# Substitutions in a minibinder against the nitrite reductase small subunit

A site that mixes acidic side chains, exposed hydrophobic residues and loop backbone poses a chemical problem: a binder has to cover the nonpolar surface while giving partners to any polar groups it takes out of water. Here that site belonged to the small subunit of nitrite reductase (NADH) from Actinomycetota, and the binder was a helical protein of 75 residues. All structures and binding outcomes below were predicted computationally, and none was measured.

Target sequence: MTAIADPTWTLVGRVEDVPMLEGRTTAVDGRRIAIFRLPDGLAAIDAHCPHAAGPLADGIVADSCVTCPLHGRRFDLTTGLALNGDEAVAVHEIREEDGALWVRLA

Starting binder: QAARDARTITLAQLLRKLRKAIEKMVEYGIVDEEYVDGYLADNLDLFPELGLTARQKRRIVRAGRAYFREQARLQ

Predicted starting complex, target first:
């Protein structure tokens, strides 16, 4: 029970509400965060592409990357680095405990 | 059952996400239909395991462009 006992973690939802290979936007301490459910785990990044503030949670997920719907910038969900540019998004910690999703800002 | 489809999207899921992306493009003021066509084509090419033929991809792109026009008209 590490996340519920540690105030640096924020409850952001339940894993059952995030379909596989999909993203959801949430807020943690006033910061917009996109969370993703992947075959091998969970990912959390800033919700908006730095180029034009594109909504990354609505992007196509493939190969542990997400493609921004506005200008096609593709970000690695593990590193936050763009594959087709020099942009980056912050990667945050995400954890599932008993079906609950917790995020801690990096 | 193996870890099949661990990185695989279904066609239905992909089409739903592409439609959502088009809705976001309209919401954010994108007006360039050629960009829409390219986005759709590029993202269909990410999933060769779906077995889509070039003809099927072109039909999807045309349907997506039509959806873009309809969404833009409703704004």
């Amino acid at each position: 029970m590490t996340a519920i006992a540690d105030p640096t973690w924020t409850l952001v939802g339940r894993v059952e509400d995030v379909p596989m290979l999909e993203g959801r936007t949430t807020a943690v301490d006033g910061r917009r965060i996109a969370i993703f459910r992947l075959p091998d785990g969970l990912a959390a990044i800033d919700a908006h592409c730095p180029h034009a503030a594109g909504p990354l949670a609505d992007g196509i997920v493939a190969d542990s990357c997400v493609t921004c719907p506005l200008h096609g910038r593709r970000f690695d969900l593990t590193t936050g680095l763009a594959l087709n540019g020099d942009e980056a998004v912050a990667v945050h910690e995400i954890r599932e405990e008993d079906g609950a999703l917790w995020v801690r800002l990096a | 059952q193996a870890a099949r489809d661990a990185r695989t999207i279904t066609l239905a899921q992909l089409l739903r996400k592409l439609r959502k992306a088009i809705e976001k493009m309209v919401e954010y003021g994108i007006v360039d239909e050629e960009y829409v066509d390219g986005y759709l084509a590029d993202n269909l090419d990410l999933f060769p395991e779906l077995g889509l033929t070039a003809r099927q991809k072109r039909r999807i792109v045309r349907a997506g462009r039509a959806y873009f026009r309809e969404q833009a008209r409703l704004q």

Each candidate was built from, and compared with, the best design so far, called the reference.

## Candidate 1: Arg16→Pro

Arg16, in the binder's first helix, formed a salt bridge with target Glu22. Proline there was predicted to destabilize the complex, and no reliable binding geometry emerged. Proline lacks both the charge and a backbone NH, so a lost ion pair, a distorted helix or both could have been responsible.

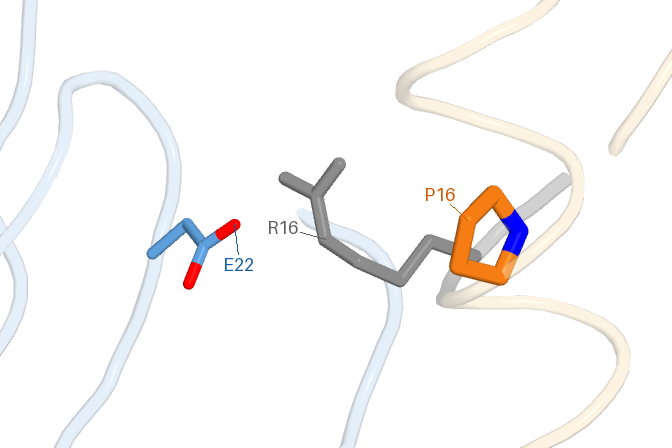
Arg16→Pro beside target Glu22, with the old side chain gray, the new one orange and the target blue. Each close-up shows one of several predicted models, with close polar atoms joined by dashes; the text follows the consensus of the predictions, so the two can differ.

## Candidate 2: Ala6→Val and Leu14→Val

Binder Ala6 lay in a loop without a persistent target contact, while Leu14 in helix 1 grazed target Ile60. The two valines were predicted to destabilize the complex. Neither held a contact, although binder Tyr39 gained one with target Thr67. Valine's low helix propensity may have mattered at position 14, but the substitutions were not separated.

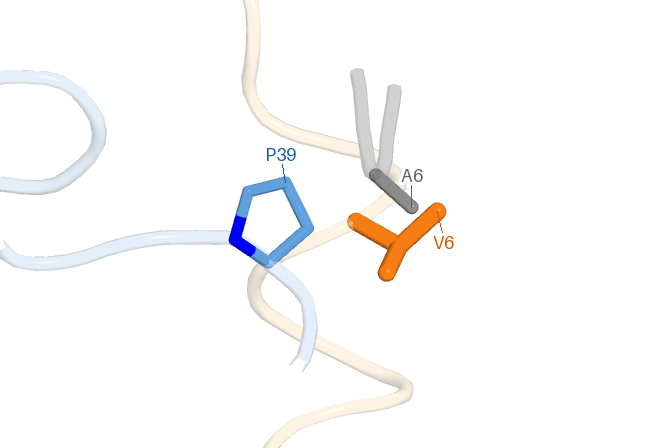
Ala6→Val, shown with target Pro39.

## Candidate 3: Lys20→Arg and Asn43→Gln

Lys20 in helix 1 rested against target Asp58, and Asn43 in helix 2 against target Ile60. This pair was predicted to stabilize the complex and entered the reference. Arg20 formed a salt bridge with Asp58, while Gln43 reached target Thr67 as well as Ile60. Binder Lys17 and Ile30 also met target Glu22 and Leu70, respectively. Longer reach plausibly helped at either substituted position.

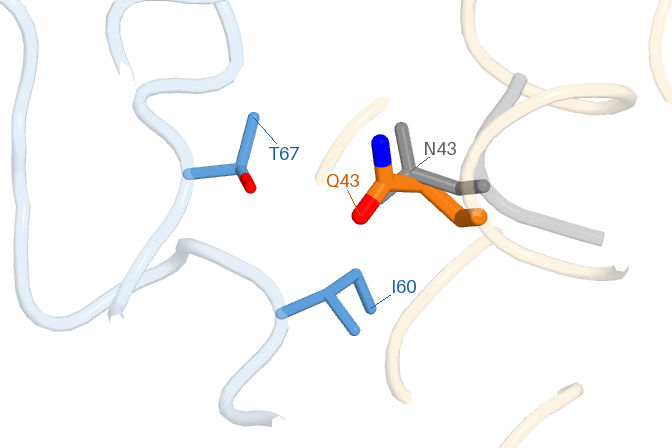
Asn43→Gln with target Ile60 and Thr67.

## Candidate 4: Ala6→Arg, Leu18→Phe and Lys24→Ala

Ala6 had no regular partner. In helix 1, Leu18 touched target Ile60, and Lys24 lay against target Pro55 and Asp58. The prediction was a more stable complex, so all three substitutions were carried forward.

Arg6 brushed target Met20, Phe18 stayed on Ile60, and Ala24 kept only Pro55. Binder Tyr35 added packing against target Pro69, as did Tyr39 against Ile60. The phenyl ring may have filled the hydrophobic interface better, though this candidate alone could not assign credit.

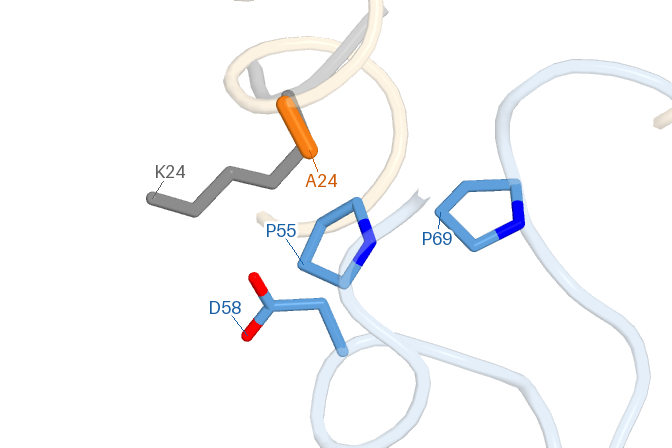
Lys24→Ala among target Pro55, Asp58 and Pro69.

## Candidate 5: Lys17→Asn and Ala24→Phe

In helix 1, Lys17 contacted target Glu22 and Ile60 and hydrogen-bonded to the backbone of target Ala57 and Gly59, while Ala24 touched target Pro55. The substitutions were predicted to destabilize the complex severely, and the binder could not be placed with confidence. Asparagine was probably too short to replace lysine, and phenylalanine may have crowded the loop around Pro55.

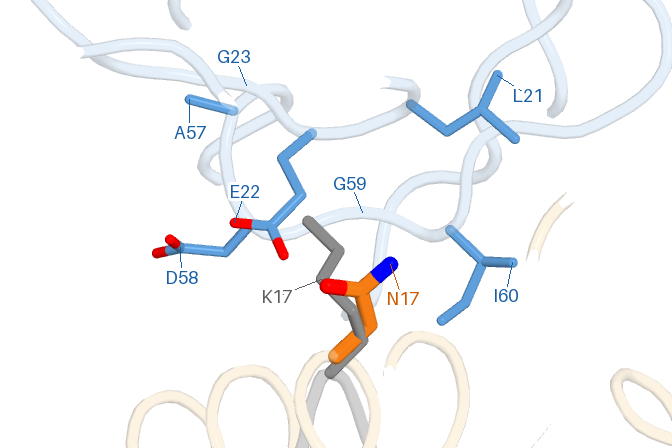
Lys17→Asn with target residues including Glu22, Ala57, Gly59 and Ile60.

## Candidate 6: Arg20→Ile and Tyr39→Lys

Arg20 paired with target Asp58, and Tyr39 in helix 2 covered target Ile60 and Pro69. A large destabilization was predicted, with no dependable docked arrangement. Either change could have explained it: isoleucine cannot form a salt bridge, and lysine would bring a charge onto a nonpolar patch.

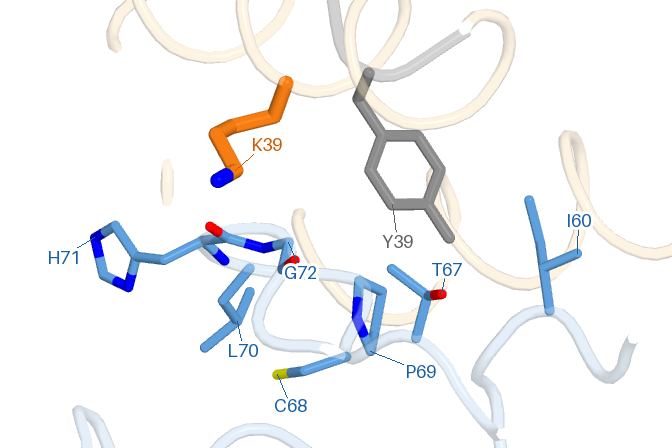
Tyr39→Lys facing target Ile60 and the stretch from Thr67 to Gly72.

## Candidate 7: Tyr39→Phe

This substitution removed only the hydroxyl from the ring lying on target Ile60 and Pro69. It was predicted to stabilize the complex, and the candidate became the reference. Phe39 retained both contacts and added target Thr67, while binder Leu14 lost touch with Ile60. The patch apparently suited a purely hydrophobic ring, perhaps because the hydroxyl had been costly to take out of water.

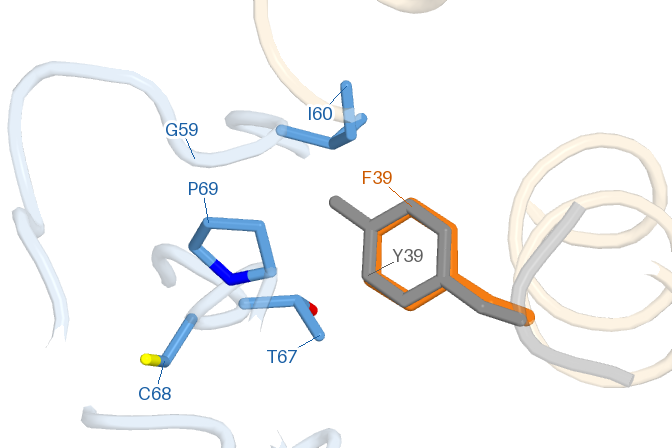
Tyr39→Phe with target Gly59, Ile60, Thr67, Cys68 and Pro69.

## Candidate 8: Arg4→Lys, Met25→Leu and Tyr35→Val

Binder loop residue Arg4 had no lasting contact, and Met25 in helix 1 touched target Pro69. Tyr35 in helix 2 hydrogen-bonded to the backbone of target Pro69, Leu70, His71 and Gly72 and packed against the first three. Together, the substitutions were predicted to destabilize the complex greatly, leaving no trustworthy pose. Losing Tyr35 was the likeliest cause, since valine has neither its reach nor its hydroxyl, but that change was not tested alone.

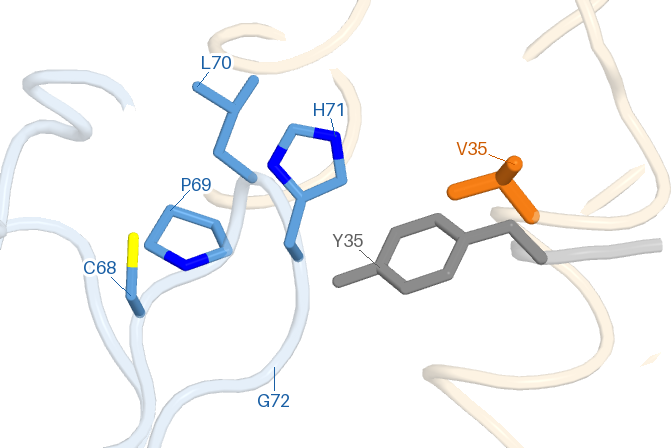
Tyr35→Val beside target Cys68 through Gly72.

## Candidate 9: Lys17→Ala and Met25→Gln

In this reference, Lys17 leaned on target Glu22 and Met25 on target Pro69. The modelled complex became less stable. Ala17 only skimmed target Asp58 and Ile60, while Gln25 kept Pro69 and hydrogen-bonded to its backbone. Binder Arg20 gained bonds to the target backbone, but Gln13 lost its bonds to target Met20 and Glu22, and Tyr35 its packing on Pro69. Those losses may have outweighed the gains.

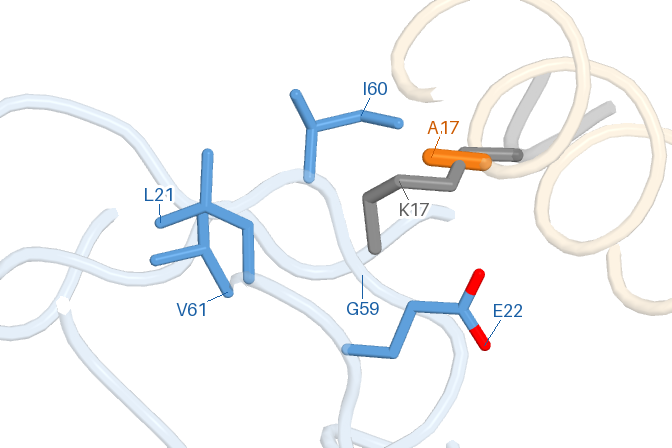
Lys17→Ala with target Leu21, Glu22, Gly59, Ile60 and Val61.

## Candidate 10: Gln13→Arg, Phe18→Leu and Met25→Gln

Gln13 in helix 1 hydrogen-bonded to target Glu22 and the backbone of target Met20, while Phe18 and Met25 covered target Ile60 and Pro69, respectively. The combination was predicted to destabilize the complex.

Arg13 kept the backbone bond and formed a salt bridge with Glu22, Leu18 remained on Ile60, and Gln25 bonded to the Pro69 backbone and touched target Leu70. However, binder Tyr35 lost Pro69, Phe39 lost Ile60, and binder Arg4 approached the like-charged target Arg24. The new polar contacts seemingly could not compensate for poorer aromatic packing.

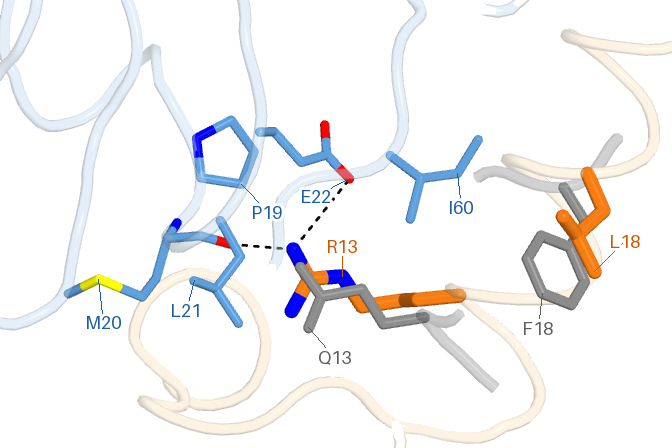
Gln13→Arg and Phe18→Leu with target Pro19 through Glu22 and Ile60.

## Candidate 11: Phe18→Leu

Here the ring on target Ile60 reverted to leucine with no accompanying change. That was predicted to destabilize the complex. Leu18 still reached Ile60, but binder Tyr35 no longer packed against target Pro69. This suggested that the larger ring helped seat the interface and had contributed to candidate 4.

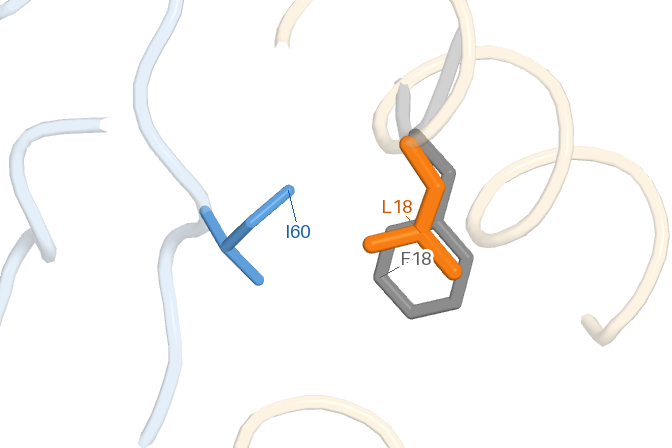
Phe18→Leu against target Ile60.

## Candidate 12: Ile9→Ala and Ile60→Leu

Binder Ile9, in a loop, lightly touched target Leu21, and the binder's own Ile60, in helix 3, had no steady target partner. Lower stability was predicted for the complex. Neither new residue engaged the target, so the loss of a marginal contact or altered packing within the binder may have been the cause.

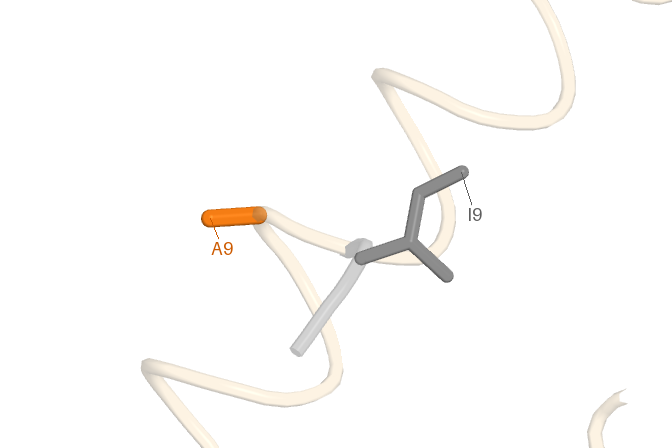
Ile9→Ala, with the old binder overlaid on the new pose and no target residue near enough to draw.

## Candidate 13: Gln1→Asn, Phe18→Leu and Gln71→Arg

Gln1 at the binder's N terminus and Gln71 in helix 3 made no sustained contacts, whereas Phe18 lay on target Ile60. This set was predicted to destabilize the complex strongly. Leu18 still touched Ile60, and the other two remained unengaged. The direction matched candidate 11, but the contacts did not explain the size.

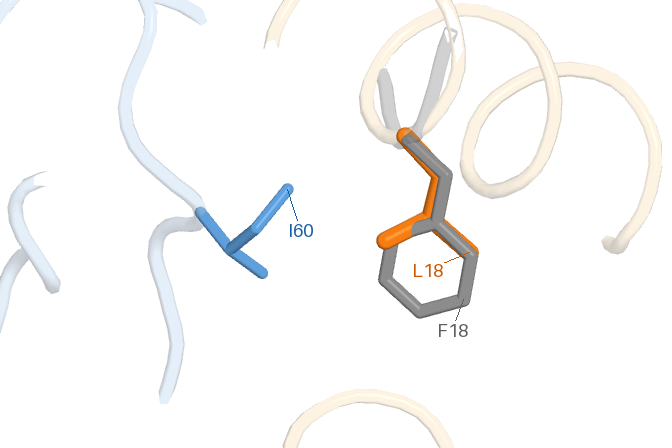
Phe18→Leu next to target Ile60.

## Candidate 14: Gly51→Glu

Gly51 sat in a binder loop with no consistent target contact. Glutamate was predicted to destabilize the complex. It found no partner either, and binder Tyr35 lost its packing on target Pro69. An indirect effect was plausible, since glycine permits backbone angles that other residues adopt poorly.

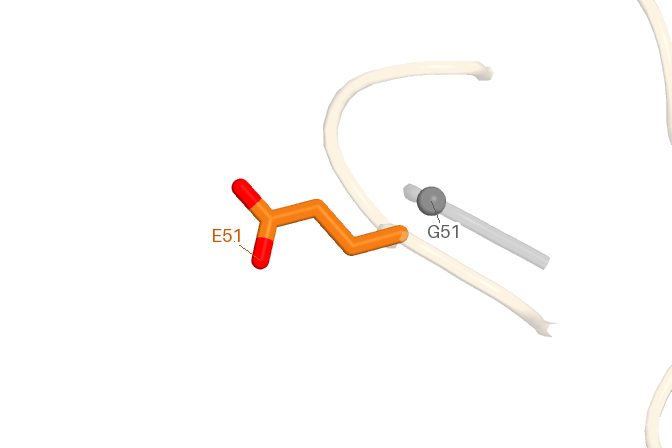
Gly51→Glu, with no target residue close enough to show.

## Candidate 15: Asp37→Ala and Gln71→Arg

Neither Asp37 in helix 2 nor Gln71 in helix 3 held on to the target. Predicted stability was essentially unchanged, and the reference was kept. The new side chains also stayed unengaged. Binder Tyr28 gained a hydrogen bond to the backbone of target Ala53 while Tyr35 lost one to target Leu70, possibly an even trade.

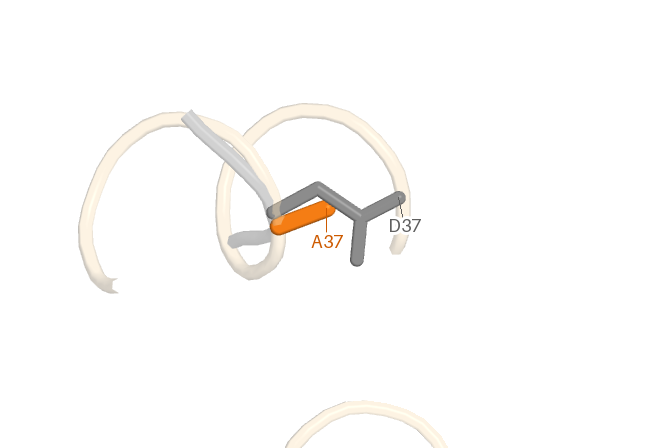
Asp37→Ala, with no target residue within drawing range.

## Candidate 16: Gln1→Asn and Ala2→Pro

The binder's first two residues had no stable target contacts. Replacing them was predicted neither to stabilize nor to destabilize the complex appreciably, so the reference stood. Asn1 and Pro2 likewise found no partners, as might be expected of a loose terminus.

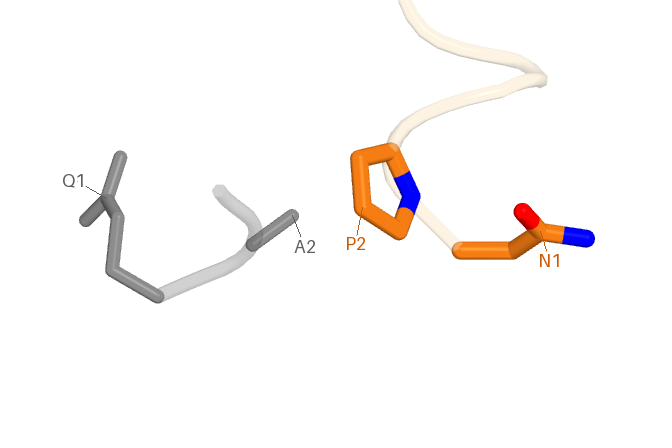
Gln1→Asn and Ala2→Pro, with the old binder overlaid on the new pose and no target residue nearby to draw.

## The final design and what the predictions favored

Candidate 7 was the best overall, with a confidently modelled interface and a complex predicted to be far more stable than the starting one. It carried Ala6→Arg, Leu18→Phe, Lys20→Arg, Lys24→Ala, Tyr39→Phe and Asn43→Gln.

Final binder: QAARDRRTITLAQLLRKFRRAIEAMVEYGIVDEEYVDGFLADQLDLFPELGLTARQKRRIVRAGRAYFREQARLQ

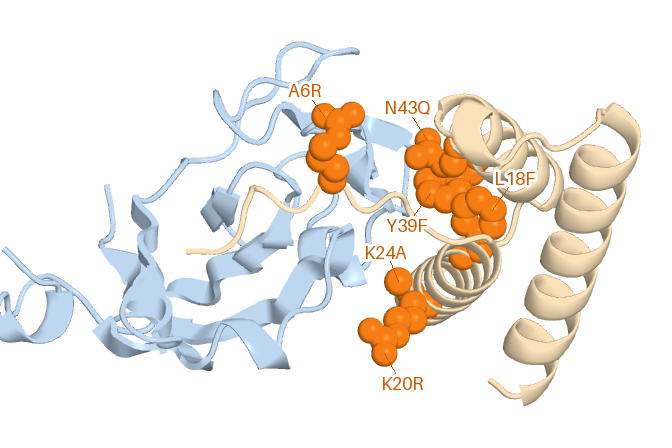
The final complex, with the target pale blue, the binder pale orange and side chains that differ from the start as orange spheres.

The predictions favored hydrophobic cover over target Ile60 and Pro69. Binder Phe18 and Phe39 had the clearest support, outperforming leucine and tyrosine, respectively, in single substitutions. Binder Met25, Tyr28, Ile30, Leu46 and Phe47 extended the packing, and Gln43 hydrogen-bonded to target Thr67. At binder position 35, tyrosine offered both a ring and a hydroxyl to the target's Pro69–Gly72 loop.

Near target Glu22, the favored binder residues were long and polar or basic: Gln13, Arg16 and Lys17. The case for Arg20 was less certain, because its salt bridge to target Asp58 did not persist in the final model.

The predictions argued against proline at binder position 16 and glutamate at 51. Evidence from combined substitutions also disfavored shortening Lys17, replacing Tyr35 with a small residue, or placing glutamine at 25 or lysine at 39.